Scientist: A phenylalanine juts from a target helix, with two binder helices gathered around it. It belongs to a DUF4180 domain-containing protein from Clostridium kluyveri.

The target sequence is MIYISGIKNIKFNDSFNLLWNLQGDLNLEKFILCKITICKIGGSSLMFYCENELDKALKEQIFNIKIYFSDNYNLVVSGVLSKLFKSGVNNYYELVYVNTPDTIKDKIFSKMFKKQMEMKSGIGW

The starting minibinder, 88 residues long, is SDAERLGRFVMRQLREKYEETLREVRREGRFTERMAREFLDTFLVLANMAGMVSGEDRERIYERLADAFEEMMEELNRVGEELEEARQ

Co-folded model of the target and the binder:
Amino acid sequence: MIYISGIKNIKFNDSFNLLWNLQGDLNLEKFILCKITICKIGGSSLMFYCENELDKALKEQIFNIKIYFSDNYNLVVSGVLSKLFKSGVNNYYELVYVNTPDTIKDKIFSKMFKKQMEMKSGIGW
Amino acid sequence: SDAERLGRFVMRQLREKYEETLREVRREGRFTERMAREFLDTFLVLANMAGMVSGEDRERIYERLADAFEEMMEELNRVGEELEEARQ
């Protein structure tokens, strides 16, 4: 018999975001505005950075982000931007998802699960 | 809702790993520490994903996962013991 105790005593962060460095394209309508680096992905938003100042473009517009995953799978999310902070030459933004199809959300969950399982193998959980 | 969708996703993944583990137990005739470790690892990743939502929804998803994991571990242990006894 194998016992595992303390399961309900495990604590975790109030919010979870998977740390990644994924490449992406930030688009407005049909235009590619810039290339971005996606550094955090969460259930309702993601964080990215780029060198571009986007302050004048942020208000009341829906942006698309094309996410390039390492297995040659691409995903497009849509949302509104807000600026978070600047660090060095990089400007950090949050995209909060709007009108994201259920199939896209499921794929994000699947990619996040797969990545965490890969990291656990490397981290020694 | 996003919380309901996340909850269904993580519960599905846990159930799939449980069924895989149960098939291994039946094939090998015992429930091993390696099998238990791999099942626990899957649970821990899924429980950590509950952090993608906040507040009451996160706590509810985690509790549901933990309850299911405990029940599944009890069944894996029971089946493993039953199979070992049948071999004697």
């Amino acid at each position: 018999m194998i016992y595992i105790s303390g399961i309900k005593n495990i604590k975790f962060n109030d919010s979870f975001n998977l740390l990644w460095n994924l490449q992406g394209d930030l688009n407005l309508e049909k235009f590619i505005l810039c290339k971005i680096t996606i550094c955090k992905i969460g259930g309702s938003s993601l964080m990215f950075y780029c060198e571009n100042e986007l302050d004048k473009a942020l208000k009341e517009q829906i942006f698309n982000i094309k996410i390039y995953f390492s297995d040659n799978y691409n995903l497009v999310v849509s949302g509104v931007l807000s600026k978070l902070f600047k660090s060095g030459v990089n400007n950090y933004y949050e995209l909060v998802y709007v009108n994201t199809p259920d199939t896209i959300k499921d794929k994000i969950f699947s990619k996040m699960f797969k990545k965490q399982m890969e990291m656990k193998s490397g981290i020694g959980w | 809702s996003d919380a309901e969708r996340l909850g269904r996703f993580v519960m599905r993944q846990l159930r799939e790993k449980y069924e895989e583990t149960l098939r291994e137990v039946r094939r090998e005739g015992r429930f091993t520490e390696r099998m238990a470790r791999e099942f626990l690892d899957t649970f821990l990743v899924l429980a950590n994903m509950a952090g993608m939502v906040s507040g009451e929804d996160r706590e509810r998803i985690y509790e549901r996962l933990a309850d299911a994991f405990e029940e599944m571990m009890e069944e894996l242990n029971r089946v493993g013991e039953e199979l070992e006894e049948a071999r004697q």

Colleague: That is the target's Phe113. The structures and effects on binding are all computed, not measured, and may be mistaken.

Scientist: The first round is R37K, on binder helix 2, where Arg37 grazes the target's Trp125. What happens?

Colleague: It ranks better and becomes the current lead. Lys37 makes no lasting target contact, so the contacts don't explain the gain.

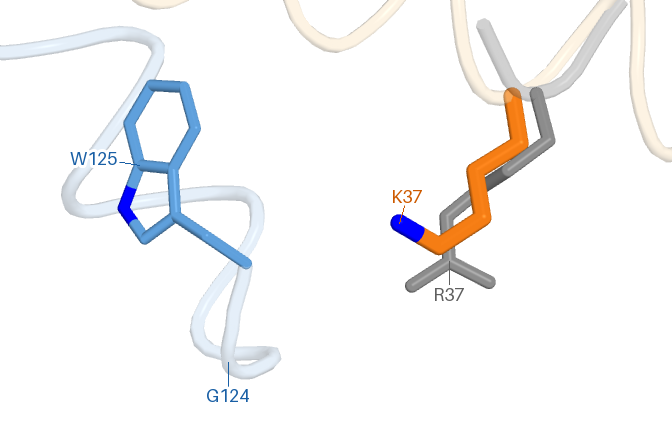
R37K near target Gly124 and Trp125, with the old side chain gray, the new orange and target residues blue. Only one of the repeated predictions is pictured each time, with dashes for its possible hydrogen bonds; the text follows the consensus of the predictions, so the two can differ.

Scientist: And R5W? Arg5, on helix 1, lies against the target's Asp102 and Lys105 and forms a salt bridge with Asp106.

Colleague: That is predicted to impair binding. Tryptophan also reaches target Phe109, but cannot form the salt bridge, and binder Phe9 loses Phe113. This acidic patch probably prefers a positive charge.

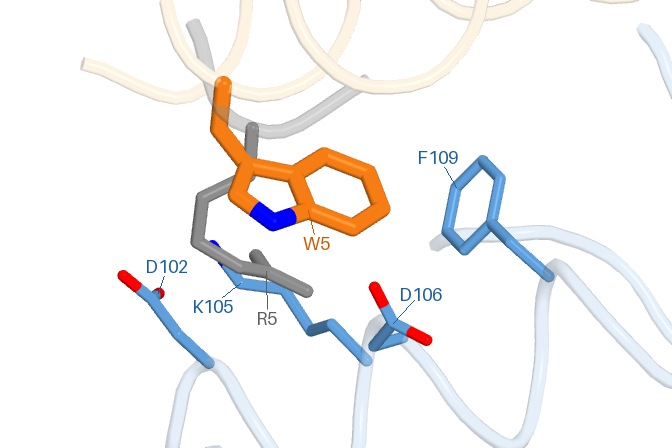
R5W beside target Asp102, Lys105, Asp106 and Phe109.

Scientist: What about M52R? Met52, on helix 2, nestles against the target's Gly42, Phe109 and Met112.

Colleague: It ranks far worse, and no reliable complex emerges. Burying a charge in that greasy hollow is probably costly.

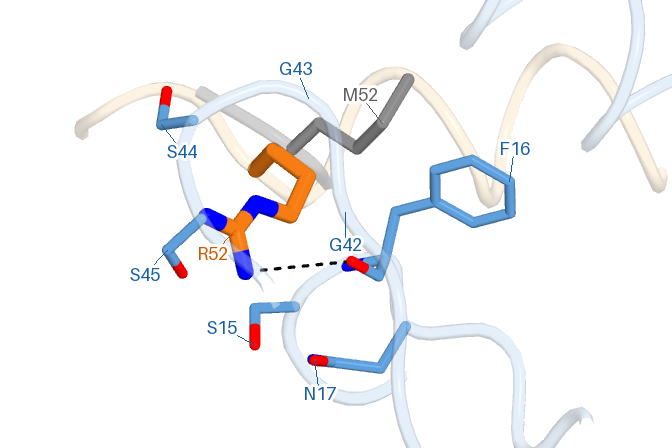
M52R near target Phe16, Gly42 and Gly43.

Scientist: Next come A36S, D41N, L44G and E81R together. Ala36 touches target Ile2, Asp41 meets Lys120, Leu44 brushes Ile10 and Lys120, and helix 3's Glu81 rests on Met1.

Colleague: The set is predicted to diminish binding. Ser36 keeps Ile2, but the others make only faint contacts, and binder Asn77 no longer rests against Ile2. Looser packing may be responsible, though no single replacement can be blamed.

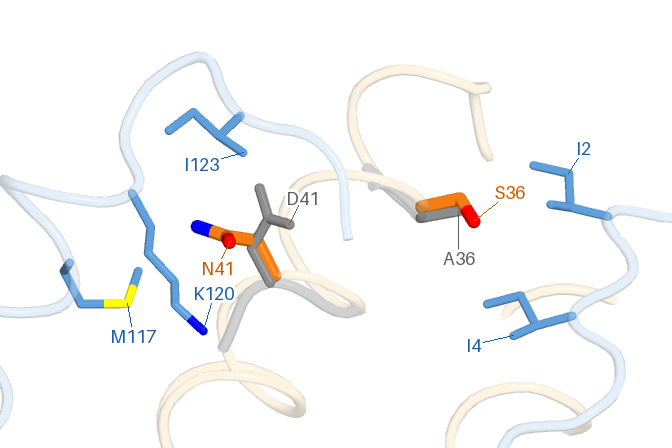
D41N and A36S with target Ile2, Met117, Lys120 and Ile123.

Scientist: How about F31W, L46A, R58Q and E74R? Phe31, in a loop, touches target Ile2, and Leu46 touches Phe113. On helix 3, Arg58 pairs with target Asp14, while Glu74 has no steady partner.

Colleague: Together they are predicted to boost binding, and all carry forward. Trp31 keeps Ile2, Ala46 only skims Phe113, Gln58 trades the salt bridge for light contact with Phe12 and Phe16, and Arg74 stays unengaged. Binder Glu33 gains Ile2, but the contacts offer no clear cause.

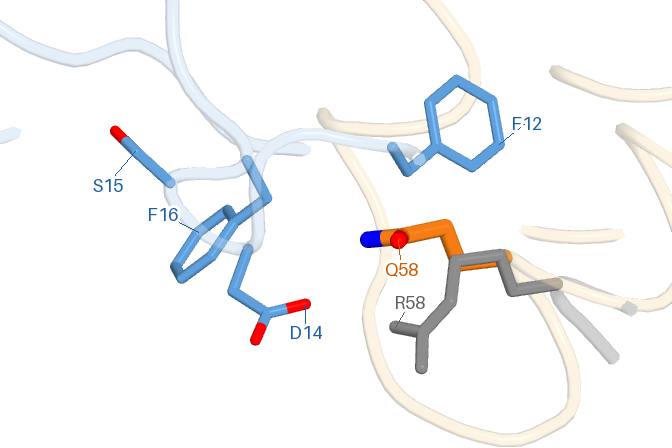
R58Q beside target Phe12, Asp14 and Phe16.

Scientist: Now M52V. Met52 currently touches target Ile41, Gly42 and Phe109, with a backbone hydrogen bond to Gly43.

Colleague: Valine ranks worse. It only grazes Phe16, Gly43, Phe109 and Met112, and the hydrogen bond disappears. It seems too small to fill the hollow.

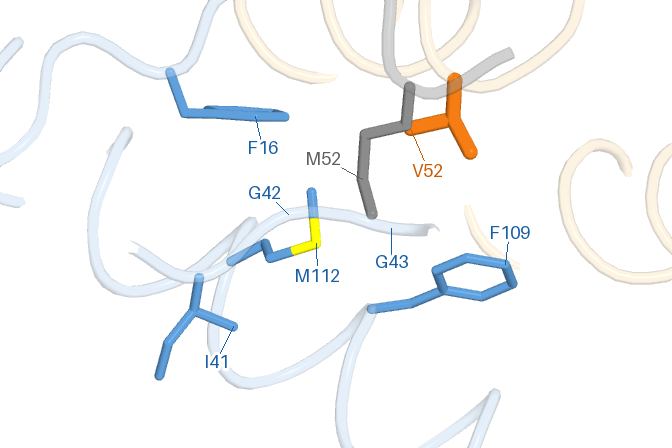
M52V among target Phe16, Gly43, Phe109 and Met112.

Scientist: What of A46E, Q58F, E70I and N77D? Ala46 skims target Phe113, and Gln58 skims Phe12 and Phe16. Glu70 forms a salt bridge with Lys8, and Asn77 touches Met1 and hydrogen-bonds to Ile2's backbone.

Colleague: The combination is predicted to impair binding severely, leaving no trustworthy arrangement. A charge beside Phe113 and the removal of those polar links are all plausible causes, but cannot be separated.

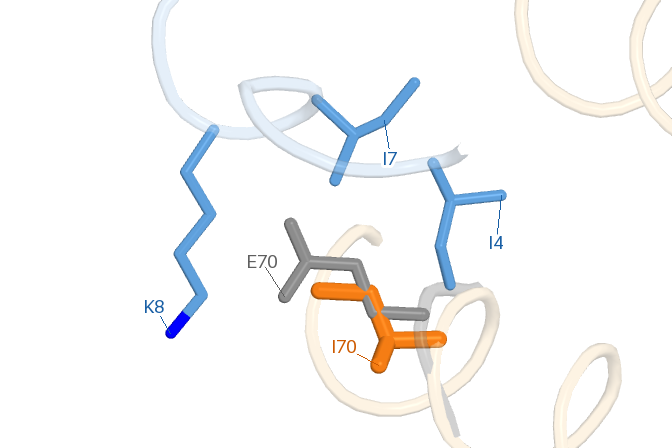
E70I near target Ile4, Ile7 and Lys8.

Scientist: And Y62R? Tyr62, on helix 3, leans on target Phe12 and hydrogen-bonds to Ile7's backbone.

Colleague: This ranks better and becomes the current lead. Arginine keeps Phe12 and bonds to Asn13's backbone instead. Binder Leu44 gains Phe12, Met49 gains Phe16, and Gly51 forms a backbone hydrogen bond with Phe16. Some contacts elsewhere lapse, but the long hydrogen-bond donor seems to seat this target loop more snugly.

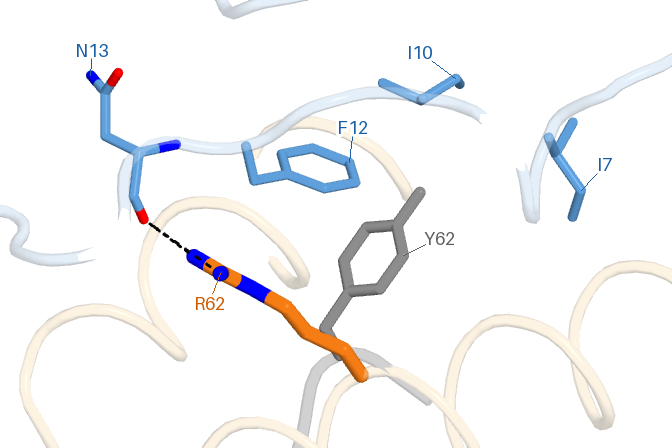
Y62R with target Ile7, Phe12 and Asn13.

Scientist: What does R62W do, given Arg62's contacts with target Phe12 and Asn13?

Colleague: It is predicted to diminish binding. Tryptophan touches Ile10 and Phe12, but the Asn13 bond goes, as do those new contacts of Leu44, Met49 and Gly51. Bulk apparently cannot substitute for a well-placed donor.

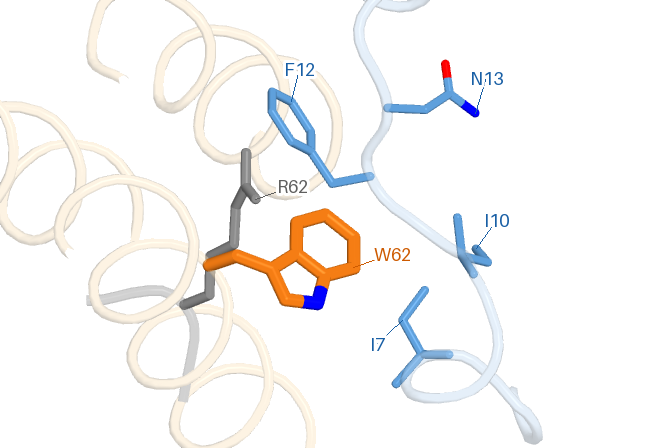
R62W with target Ile10, Phe12 and Asn13.

Scientist: Then F9D? Helix 1's Phe9 lies across the target's Phe109, Ser110 and Phe113.

Colleague: The variant ranks far worse, without a dependable binding position. Aspartate likely strips the aromatic patch of its cover and puts a charge against it.

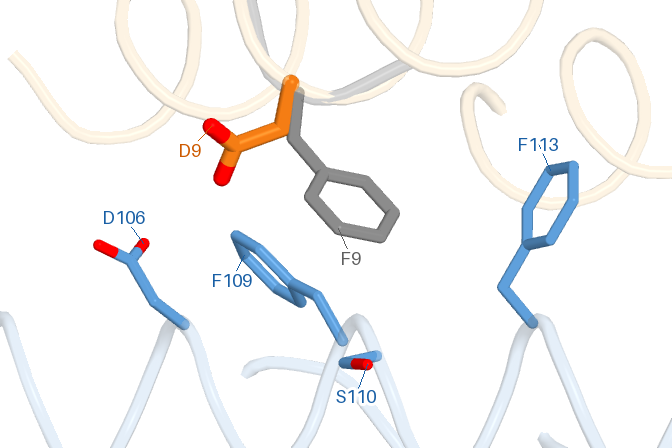
F9D, overlaid on the earlier design's pose, near target Phe109, Ser110 and Phe113.

Scientist: How does L40F fare? Leu40, on helix 2, touches target Ile4.

Colleague: It ranks about the same, so leucine stays. The ring keeps Ile4 and adds Ile10, suggesting spare room but little reward for filling it.

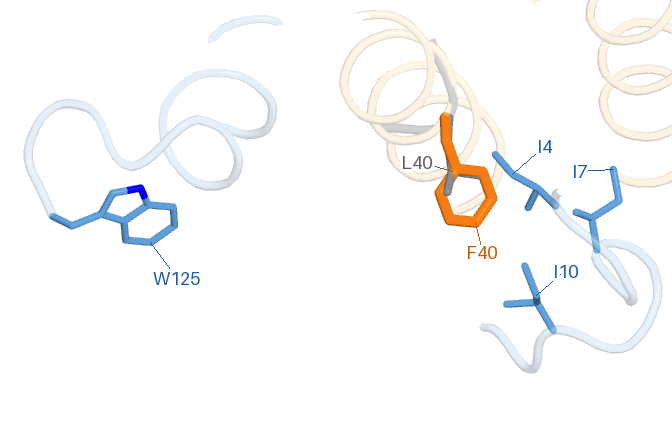
L40F near target Ile4, Ile7 and Ile10.

Scientist: And M52I, with Met52 now against target Phe16, Gly43, Phe109 and Met112?

Colleague: Predicted binding is essentially unchanged, and methionine remains. Isoleucine reaches the same partners. Given valine and arginine, the hollow appears to need a sufficiently large nonpolar side chain.

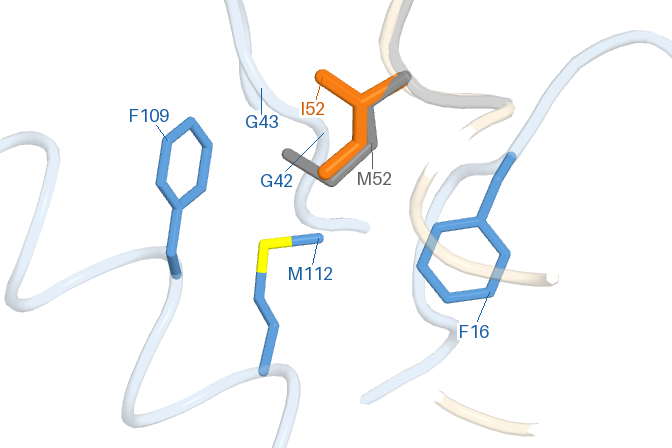
M52I among target Phe16, Gly43, Phe109 and Met112.

Scientist: Consider L6Q, E38D, R62M and D67E. Leu6 touches target Phe109, Glu38 brushes Met117, Arg62 holds Phe12 and Asn13, and Asp67 forms a salt bridge with Lys8.

Colleague: As a group they rank worse. Gln6 keeps Phe109, while Asp38 and Glu67 have no steady partners. Met62 keeps Phe12 but loses Asn13, and the loop contacts of Leu44, Met49 and Gly51 vanish again. The missing polar links may matter, though none is isolated here.

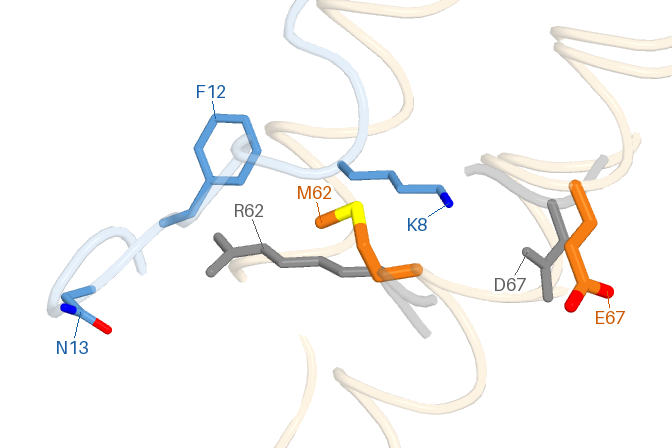
R62M and D67E with target Lys8, Phe12 and Asn13.

Scientist: What about V45W? Helix 2's Val45 sits against target Phe113, Gln116 and Met117.

Colleague: It is predicted to diminish binding sharply. Tryptophan keeps those neighbors and even adds a hydrogen bond involving the backbone, to Gln116, so the contacts don't explain the drop. The ring may be too bulky for this central spot.

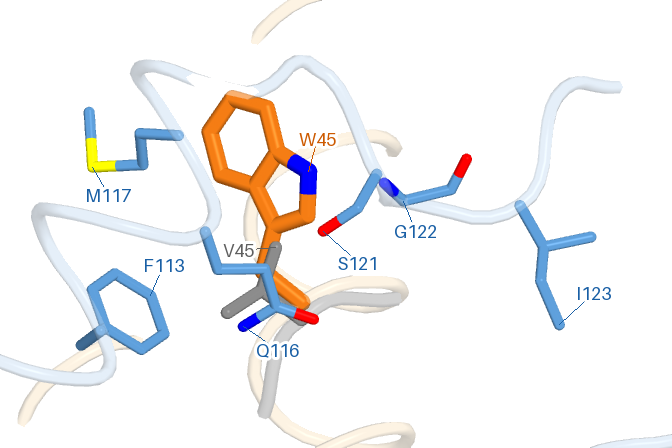
V45W against target Phe113, Gln116 and Met117.

Scientist: And L44M, where Leu44 touches target Phe12?

Colleague: The ranking hardly moves, and leucine is kept. Methionine holds Phe12 and adds Ile10, so either nonpolar chain seems adequate.

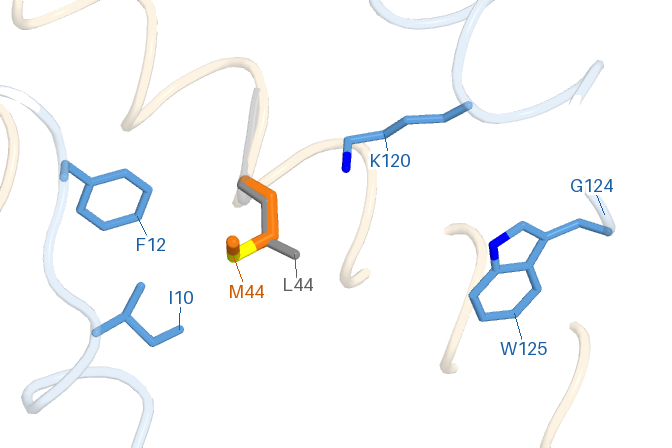
L44M beside target Ile10 and Phe12.

Scientist: What happens with R62D? Arg62 still rests on target Phe12 and bonds to Asn13's backbone.

Colleague: Aspartate is predicted to impair binding greatly. It scarcely reaches Phe12, the Asn13 bond is gone, and binder Gln58 loses its hydrogen bond to Asp14's backbone. A short acid cannot donate as arginine does, and nearby Asp14 may repel it.

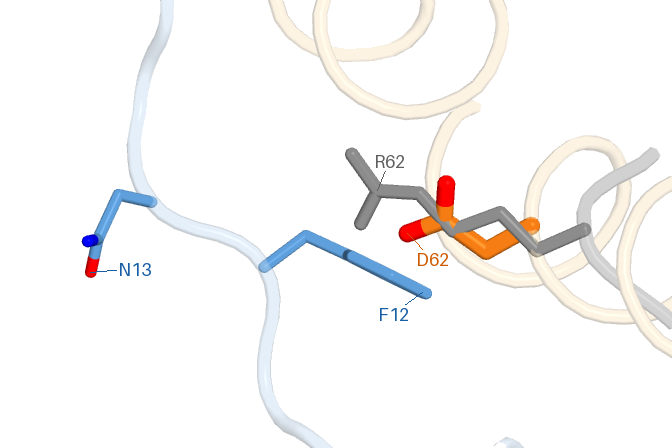
R62D near target Phe12 and Asn13.

Scientist: And E33I? Glu33, on helix 2, touches target Ile2.

Colleague: It ranks level with the current lead and is not adopted. Isoleucine keeps the same contact, so a greasier side chain seems to add little at this edge.

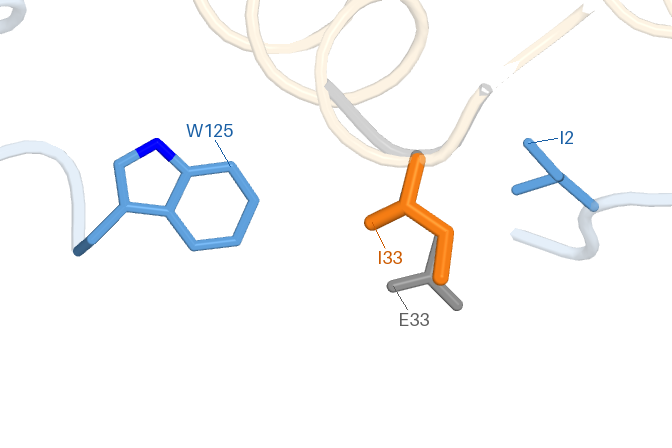
E33I with target Ile2 and Trp125.

Scientist: Which design comes out best overall?

Colleague: The one carrying F31W, R37K, L46A, R58Q, Y62R and E74R. It ranks far better than the start, and its interface is predicted with confidence.

Its sequence is SDAERLGRFVMRQLREKYEETLREVRREGRWTERMAKEFLDTFLVAANMAGMVSGEDQERIRERLADAFEEMMRELNRVGEELEEARQ

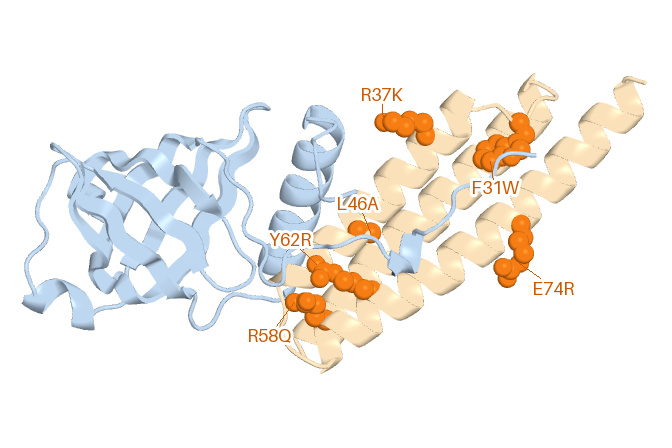
The final complex, with the target pale blue, the binder pale orange and side chains that differ from the start as orange spheres.

Scientist: So what does this target want from a binder?

Colleague: The predictions favor nonpolar cover for its Phe109, Phe113 and Met112. On the binder, that means an aromatic at position 9, a compact side chain like Val45, and methionine or isoleucine at 52, with Met49 alongside.

They also favor well-placed polar groups: Arg62 reaching the target's Asn13 backbone while lying against Phe12, and Arg5 facing Asp102 and Asp106. The binder's Asp67 salt bridge to Lys8 and Asn77 hydrogen bond to Ile2 look worth keeping, though both change only within groups. Binder positions 33, 40 and 44 tolerate the nonpolar alternatives tried, without gain.

The predictions argue against aspartate at binder positions 9 or 62, arginine or the smaller valine at 52, and tryptophan at 5, 45 or 62.